# Mutating a nanobody against a Neisseriales DUF4224 protein

The target was a DUF4224 domain-containing protein from Neisseriales.

Target sequence: MAMSMFLTNDEIQRLTGYKRPADQLRWLLHRRWLHEVNAANRPIVLRSYADRKLSGNKKTGRNQMQITPNFTMVNG

Starting nanobody, numbered sequentially along the chain: QVQLVESGGALVQPGGSLRLSCAASGFTLDGPINRWYRQAPGKEREWVAGMNEALDLTSYEDSVKGRFTISRDDARNTVYLQMNSLKPEDTAVYYCNVDSDGDYWGQGTQVTVSS

The two are predicted to dock like this:
């Protein structure tokens, strides 16, 4: 049986500790987990992303993804 | 407040074993990713091992696979790194890292593998 590309609903529930999608989404946002939201308002998280989080990125500077919404002026 | 305290670092002969501990206080380890890093003199800090117990995931740097095991004891709020078959190349300061509501690091514990 092939592993799903996305974390299962059960895995999301274990990861976040919440059963309700709205609470799961709030957790993911607060903890800065990359995710999408499907049409049923449920979180979608890539399994490969969850695996990559174990190693972390080399954090040598602040130009990693921590400043997202405004590219006109981004200074720490 | 939030603290991570590593312990268990020592001088050990090649082929020996050590178990490092990282005790957390001020927060619970139940959700966040737990990692170990190490830094040898004159080198960049490098990732060694990581886990997410909620997703039943662990992974290891290639050079330590099969020798090192990361684990967590929720009752003691502590992360461990069991290091077996130690080599001189494993000599470093070992750091515990928690990626939670912030990026938390311990002070480090020195592991020295030498005859």
């Amino acid at each position: 049986m092939a592993m799903s590309m996305f974390l299962t609903n059960d895995e999301i529930q274990r990861l976040t500790g919440y059963k309700r999608p709205a609470d799961q989404l709030r957790w993911l946002l607060h903890r800065r987990w990359l995710h999408e939201v499907n049409a049923a308002n449920r979180p979608i998280v890539l399994r490969s992303y969850a695996d990559r989080k174990l190693s972390g990125n080399k954090k040598t500077g602040r130009n990693q993804m921590q400043i997202t919404p405004n590219f006109t002026m981004v200074n720490g | 407040q939030v603290q991570l305290v590593e312990s268990g670092g020592a001088l050990v002969q090649p082929g020996g074993s050590l178990r490092l501990s990282c005790a957390a206080s001020g927060f619970t380890l139940d959700g966040p990713i737990n990692r170990w890093y190490r830094q040898a003199p004159g080198k960049e800090r490098e990732w060694v091992a990581g886990m997410n117990e909620a997703l039943d995931l662990t992974s290891y740097e290639d050079s330590v696979k099969g020798r090192f095991t990361i684990s967590r004891d929720d009752a003691r709020n502590t992360v461990y790194l069991q290091m077996n078959s130690l080599k001189p190349e494993d000599t470093a300061v070992y750091y515990c890292n928690v990626d939670s509501d912030g990026d938390y690091w311990g002070q480090g514990t020195q592991v020295t593998v030498s005859s």

All structures and effects described here were computed from models of the binding interface, not measured.

## 1. Gly50→Met

Gly50→Met, in CDR2, was predicted to weaken binding greatly. The glycine had only grazed target Leu54, and the mutant could not be placed reliably on the target. There was probably too little room here for a side chain, and the starting design remained the template.

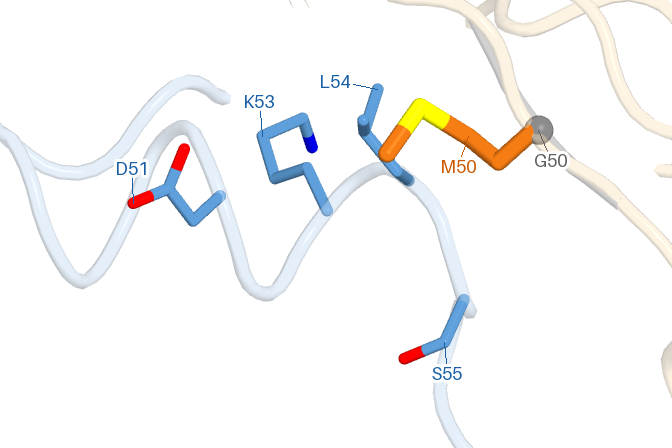
Gly50→Met overlaid on the template's pose near target Asp51, Lys53, Leu54 and Ser55, with the old residue gray, the new one orange and the target blue. Throughout, dashed lines are the polar contacts of just the one model drawn; the text counts only contacts that most of the models share.

## 2. Ala54→Asp

The CDR2 mutant Ala54→Asp was a far poorer predicted binder. The alanine had rested against target Arg14 and hydrogen-bonded to it through its own backbone. Aspartate might have paired with that arginine, but no dependable complex emerged. Perhaps a carboxylate was too costly to desolvate at such close range.

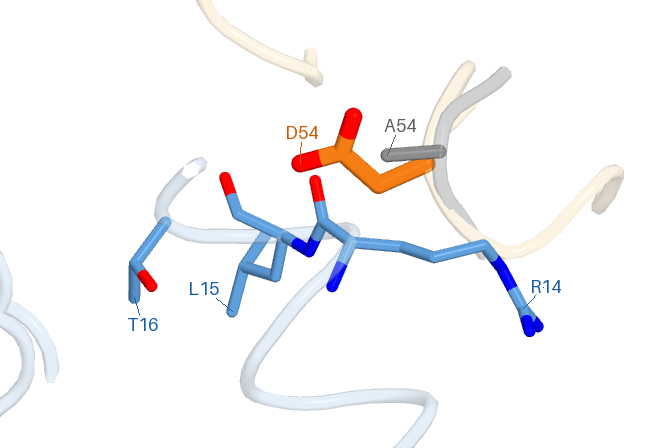
Ala54→Asp overlaid on the template's pose beside target Arg14, Leu15 and Thr16.

## 3. Leu57→Met

Leu57→Met, also in CDR2, was predicted to strengthen binding, and this mutant became the template. Both side chains lay against Ala50 in a target helix, so the contacts did not explain the gain. The flexible, unbranched methionine may simply have followed that surface more closely.

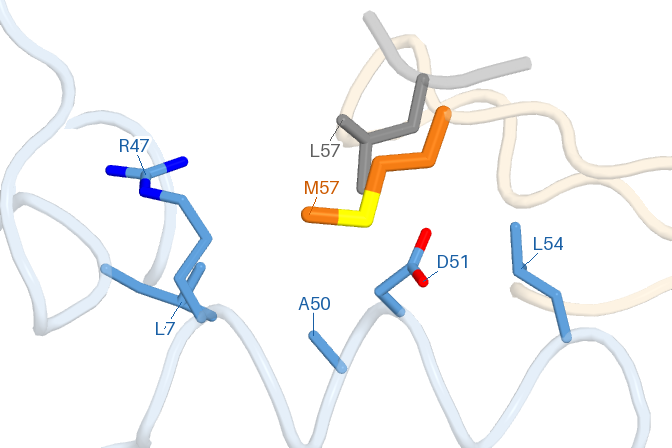
Leu57→Met with target Leu7, Arg47, Ala50, Asp51 and Leu54.

## 4. Gly50→Ser

With Gly50→Ser, predicted binding weakened sharply relative to the new template. Glycine had sat at the edge of target Leu54, whereas serine left the binding mode uncertain. That so small an addition cost so much suggested a need for either glycine's lack of bulk or its backbone freedom.

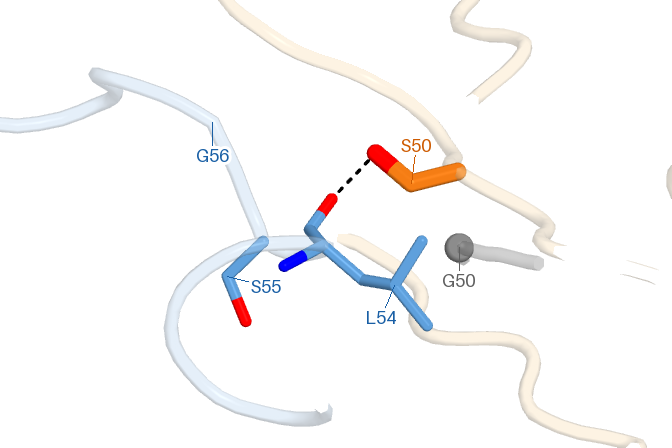
Gly50→Ser near target Leu54, Ser55 and Gly56.

## 5. Arg35→Asn

Arg35→Asn, in CDR1, made a much poorer predicted binder. The arginine had hydrogen-bonded to the backbone of target Lys53 and Leu54 and leaned on target Ser55. Those residues end a helix, where free carbonyls suit a positively charged donor. Asparagine, neutral and probably too short to reach them, gave no convincing complex.

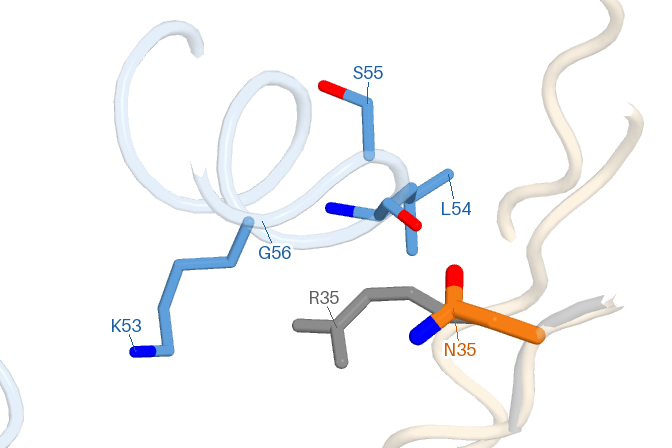
Arg35→Asn overlaid on the template's pose with target Lys53, Leu54, Ser55 and Gly56.

## 6. Ser59→Phe

Predicted binding was far weaker after the CDR2 mutation Ser59→Phe. Serine had fitted against target Leu54, and the mutant found no well-defined position. Although phenylalanine generally packs well with leucine, its ring likely exceeded the space available.

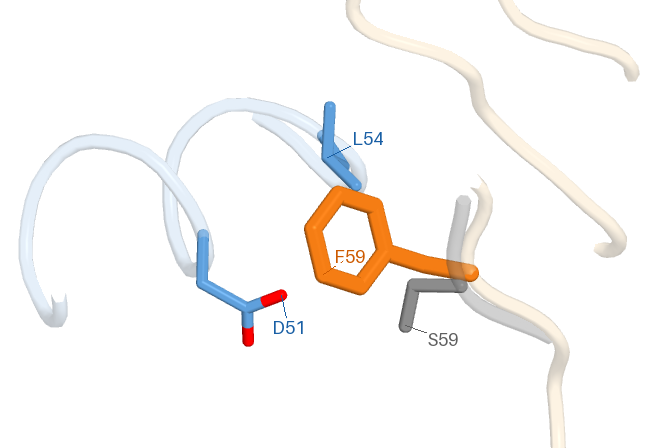
Ser59→Phe overlaid on the template's pose beside target Asp51 and Leu54.

## 7. Leu55→Met

Leu55→Met was predicted to weaken binding severely. This CDR2 leucine had nestled among target Leu7, Glu11 and Leu15, a largely aliphatic patch. Methionine preserved the hydrophobicity but yielded no reliable complex, which suggested that leucine's branched shape mattered too.

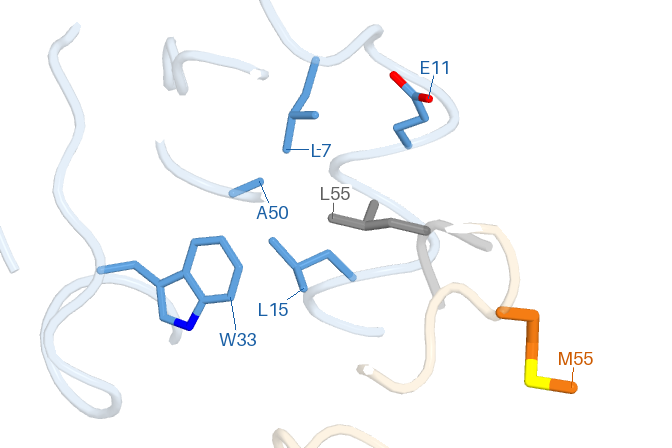
Leu55→Met overlaid on the template's pose among target Leu7, Glu11, Leu15, Trp33 and Ala50.

## 8. Asp30→Arg

The CDR1 charge reversal Asp30→Arg gave a better predicted binder and joined Met57 in the template. Aspartate had made no consistent contact, and arginine only brushed target Arg31. The nanobody shifted, however, so that its Ile33 gained packing against target Leu54 while its Pro32 left target Trp27. The benefit may have come from this repositioning, since the arginine's own contact explained little.

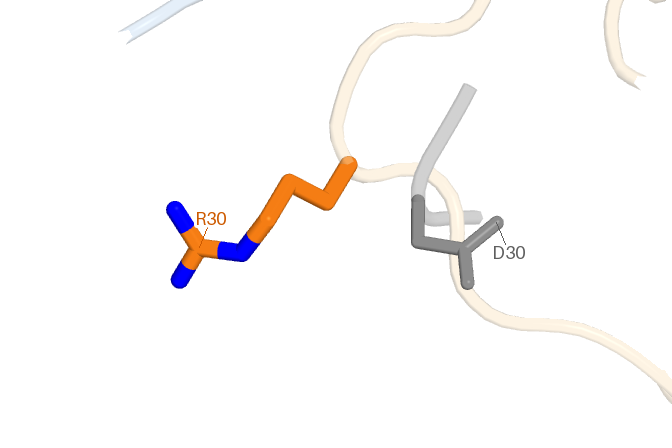
Asp30→Arg, with no target residue near enough to be drawn.

## 9. Asp101→Pro

Asp101→Pro, in CDR3, was predicted to weaken binding. Proline settled against target Arg31, which the aspartate had merely skimmed, and the nanobody moved. The added packing may have been outweighed by a stiffer loop or by the loss of a negative charge near that arginine.

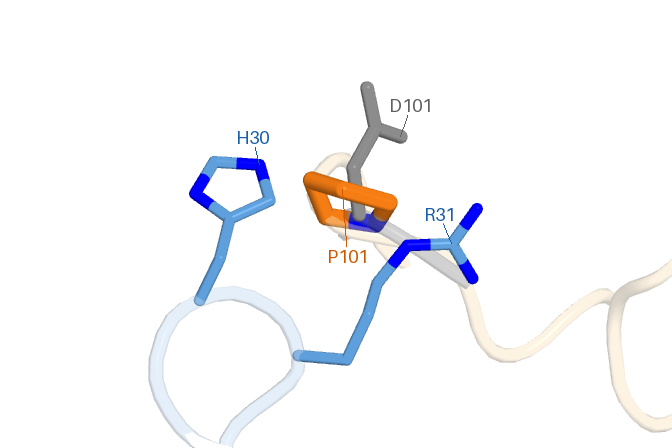
Asp101→Pro beside target His30 and Arg31.

## 10. Leu55→Asp

The Leu55→Asp mutant was a far poorer predicted binder than the template. Leucine's packing with target Leu7, Glu11 and Leu15 gave way to an uncertain placement. A carboxylate would presumably have been unwelcome between two leucines and next to a glutamate.

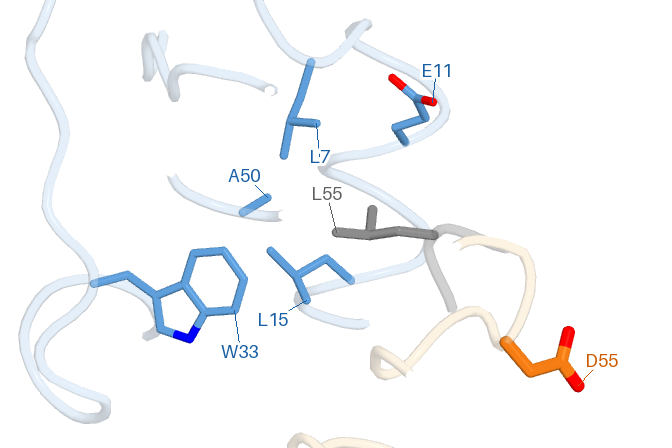
Leu55→Asp overlaid on the template's pose among target Leu7, Glu11, Leu15, Trp33 and Ala50.

## 11. Leu55→Gly

Leu55→Gly weakened predicted binding drastically. No side chain remained to cover target Leu7, Glu11 and Leu15, and no trustworthy complex formed in the model. Because glycine adds neither bulk nor charge, the loss pointed to the value of leucine's packing, though a looser loop may have contributed.

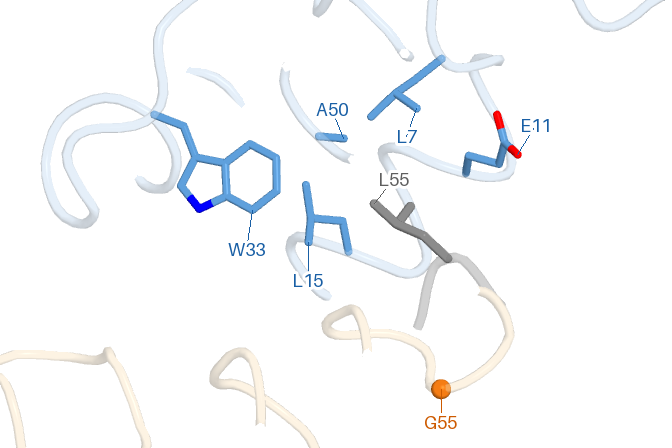
Leu55→Gly overlaid on the template's pose among target Leu7, Glu11, Leu15, Trp33 and Ala50.

## 12. Met57→Tyr

Met57→Tyr produced a much poorer predicted binder. In this template the methionine lay across target Ala50 and Leu54, while the mutant had no clear binding mode. A site that accepted leucine and methionine apparently could not accommodate a broad, rigid ring.

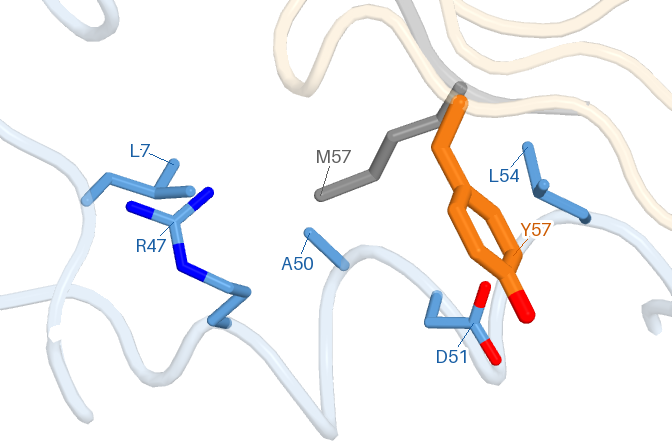
Met57→Tyr overlaid on the template's pose with target Leu7, Arg47, Ala50, Asp51 and Leu54.

## 13. Leu55→Phe

For Leu55→Phe, the prediction was of far weaker binding. Leucine's fit against target Leu7, Glu11 and Leu15 was replaced by no credible arrangement. Taken with methionine, aspartate and glycine, this implied that the patch selected for size and shape as well as nonpolar character.

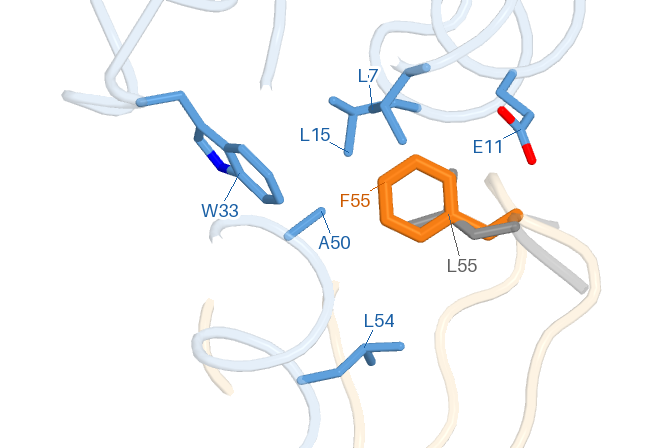
Leu55→Phe among target Leu7, Glu11, Leu15, Trp33, Ala50 and Leu54.

## 14. Gly50→Trp

Gly50→Trp was predicted to weaken binding by a wide margin. Glycine had allowed a light touch on target Leu54, but the tryptophan mutant could not be positioned with confidence. As with methionine and serine, the side chain probably obstructed the approach of the target helix.

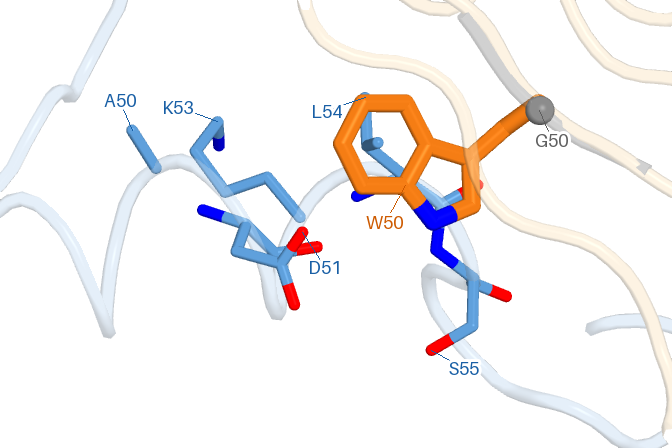
Gly50→Trp overlaid on the template's pose near target Ala50, Asp51, Lys53, Leu54 and Ser55.

## 15. Ser100→Leu

Ser100→Leu, in CDR3, strengthened predicted binding and was carried into the template. Serine had scarcely reached target Arg31, whereas the leucine's backbone hydrogen-bonded to it. The nanobody shifted, and the backbones of its Arg30 and Gly31 also bonded to that arginine, although its Ala54 stopped packing against target Arg14. Since the new bonds used the nanobody's main chain, leucine probably acted indirectly, by changing how the loops sat.

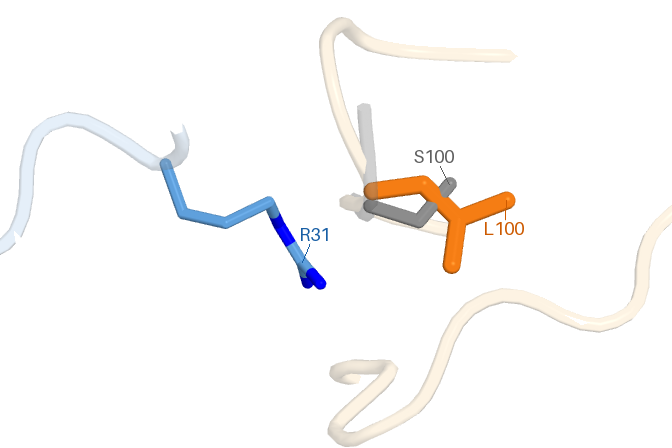
Ser100→Leu beside target Arg31.

## 16. Thr58→Trp

The CDR2 mutation Thr58→Trp made a poorer predicted binder. Threonine had lightly touched target Asp51 and Leu54, and tryptophan kept only a glancing contact with the latter. The nanobody moved, restoring the packing of its Ala54 against target Arg14. Its Arg30, however, lost both its packing with target Thr16 and Gly17 and its backbone hydrogen bond to target Arg31, and those losses plausibly dominated.

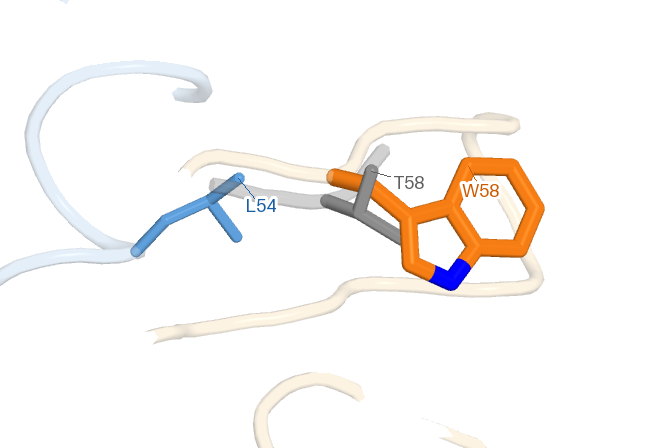
Thr58→Trp beside target Leu54.

## 17. Ile33→Val

Ile33→Val, in CDR1, left predicted binding essentially unchanged and was not kept. Like isoleucine, valine packed against target Lys53 and Leu54, so the extra carbon seemed dispensable. A salt bridge appeared between nanobody Asp99 and target Lys53 without any clear net benefit.

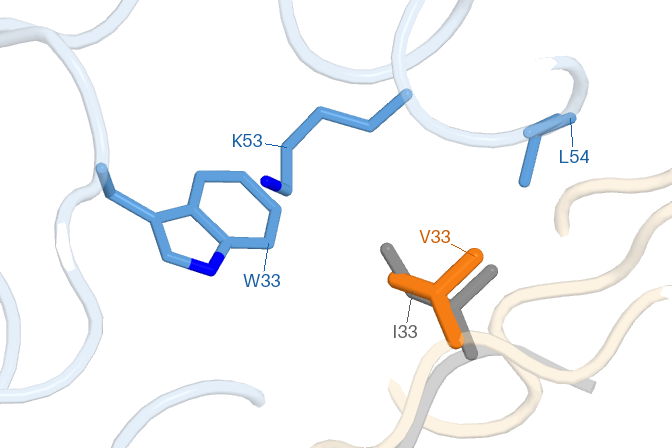
Ile33→Val with target Trp33, Lys53 and Leu54.

## The final design and what the target wanted

The best design combined Leu57→Met/Asp30→Arg/Ser100→Leu. It was a far better predicted binder than the starting nanobody, and its interface was modelled with confidence.

Final sequence: QVQLVESGGALVQPGGSLRLSCAASGFTLRGPINRWYRQAPGKEREWVAGMNEALDMTSYEDSVKGRFTISRDDARNTVYLQMNSLKPEDTAVYYCNVDLDGDYWGQGTQVTVSS

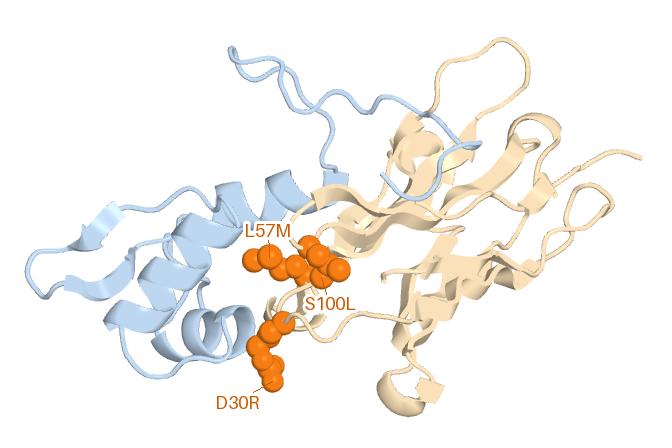
The final complex, with the target pale blue, the nanobody pale orange and the side chains from Leu57→Met/Asp30→Arg/Ser100→Leu as orange spheres.

The predictions favored a close fit around the end of the target helix bearing Lys53, Leu54 and Ser55. Nanobody Arg35 and the framework residues Tyr37 and Trp47 supplied hydrogen bonds to the backbone there, although the framework pair was never mutated. Around them, the preferred nanobody residues were isoleucine or valine at 33, glycine at 50 and the small serine at 59.

Elsewhere in CDR2, the models favored leucine at 55 against target Leu7, Glu11 and Leu15, flexible methionine at 57 against target Ala50, and alanine at 54, bonded through its backbone to target Arg14. They also favored nanobody Arg30 and Leu100, in an arrangement that offered CDR1 and CDR3 backbone hydrogen bonds to target Arg31.

In the nanobody, the predictions argued most strongly against adding a side chain at 50, replacing Leu55, shortening Arg35, or placing aspartate at 54 or aromatic rings at 57 or 59. Tryptophan at 58 and proline at 101 were also disfavored, though less severely.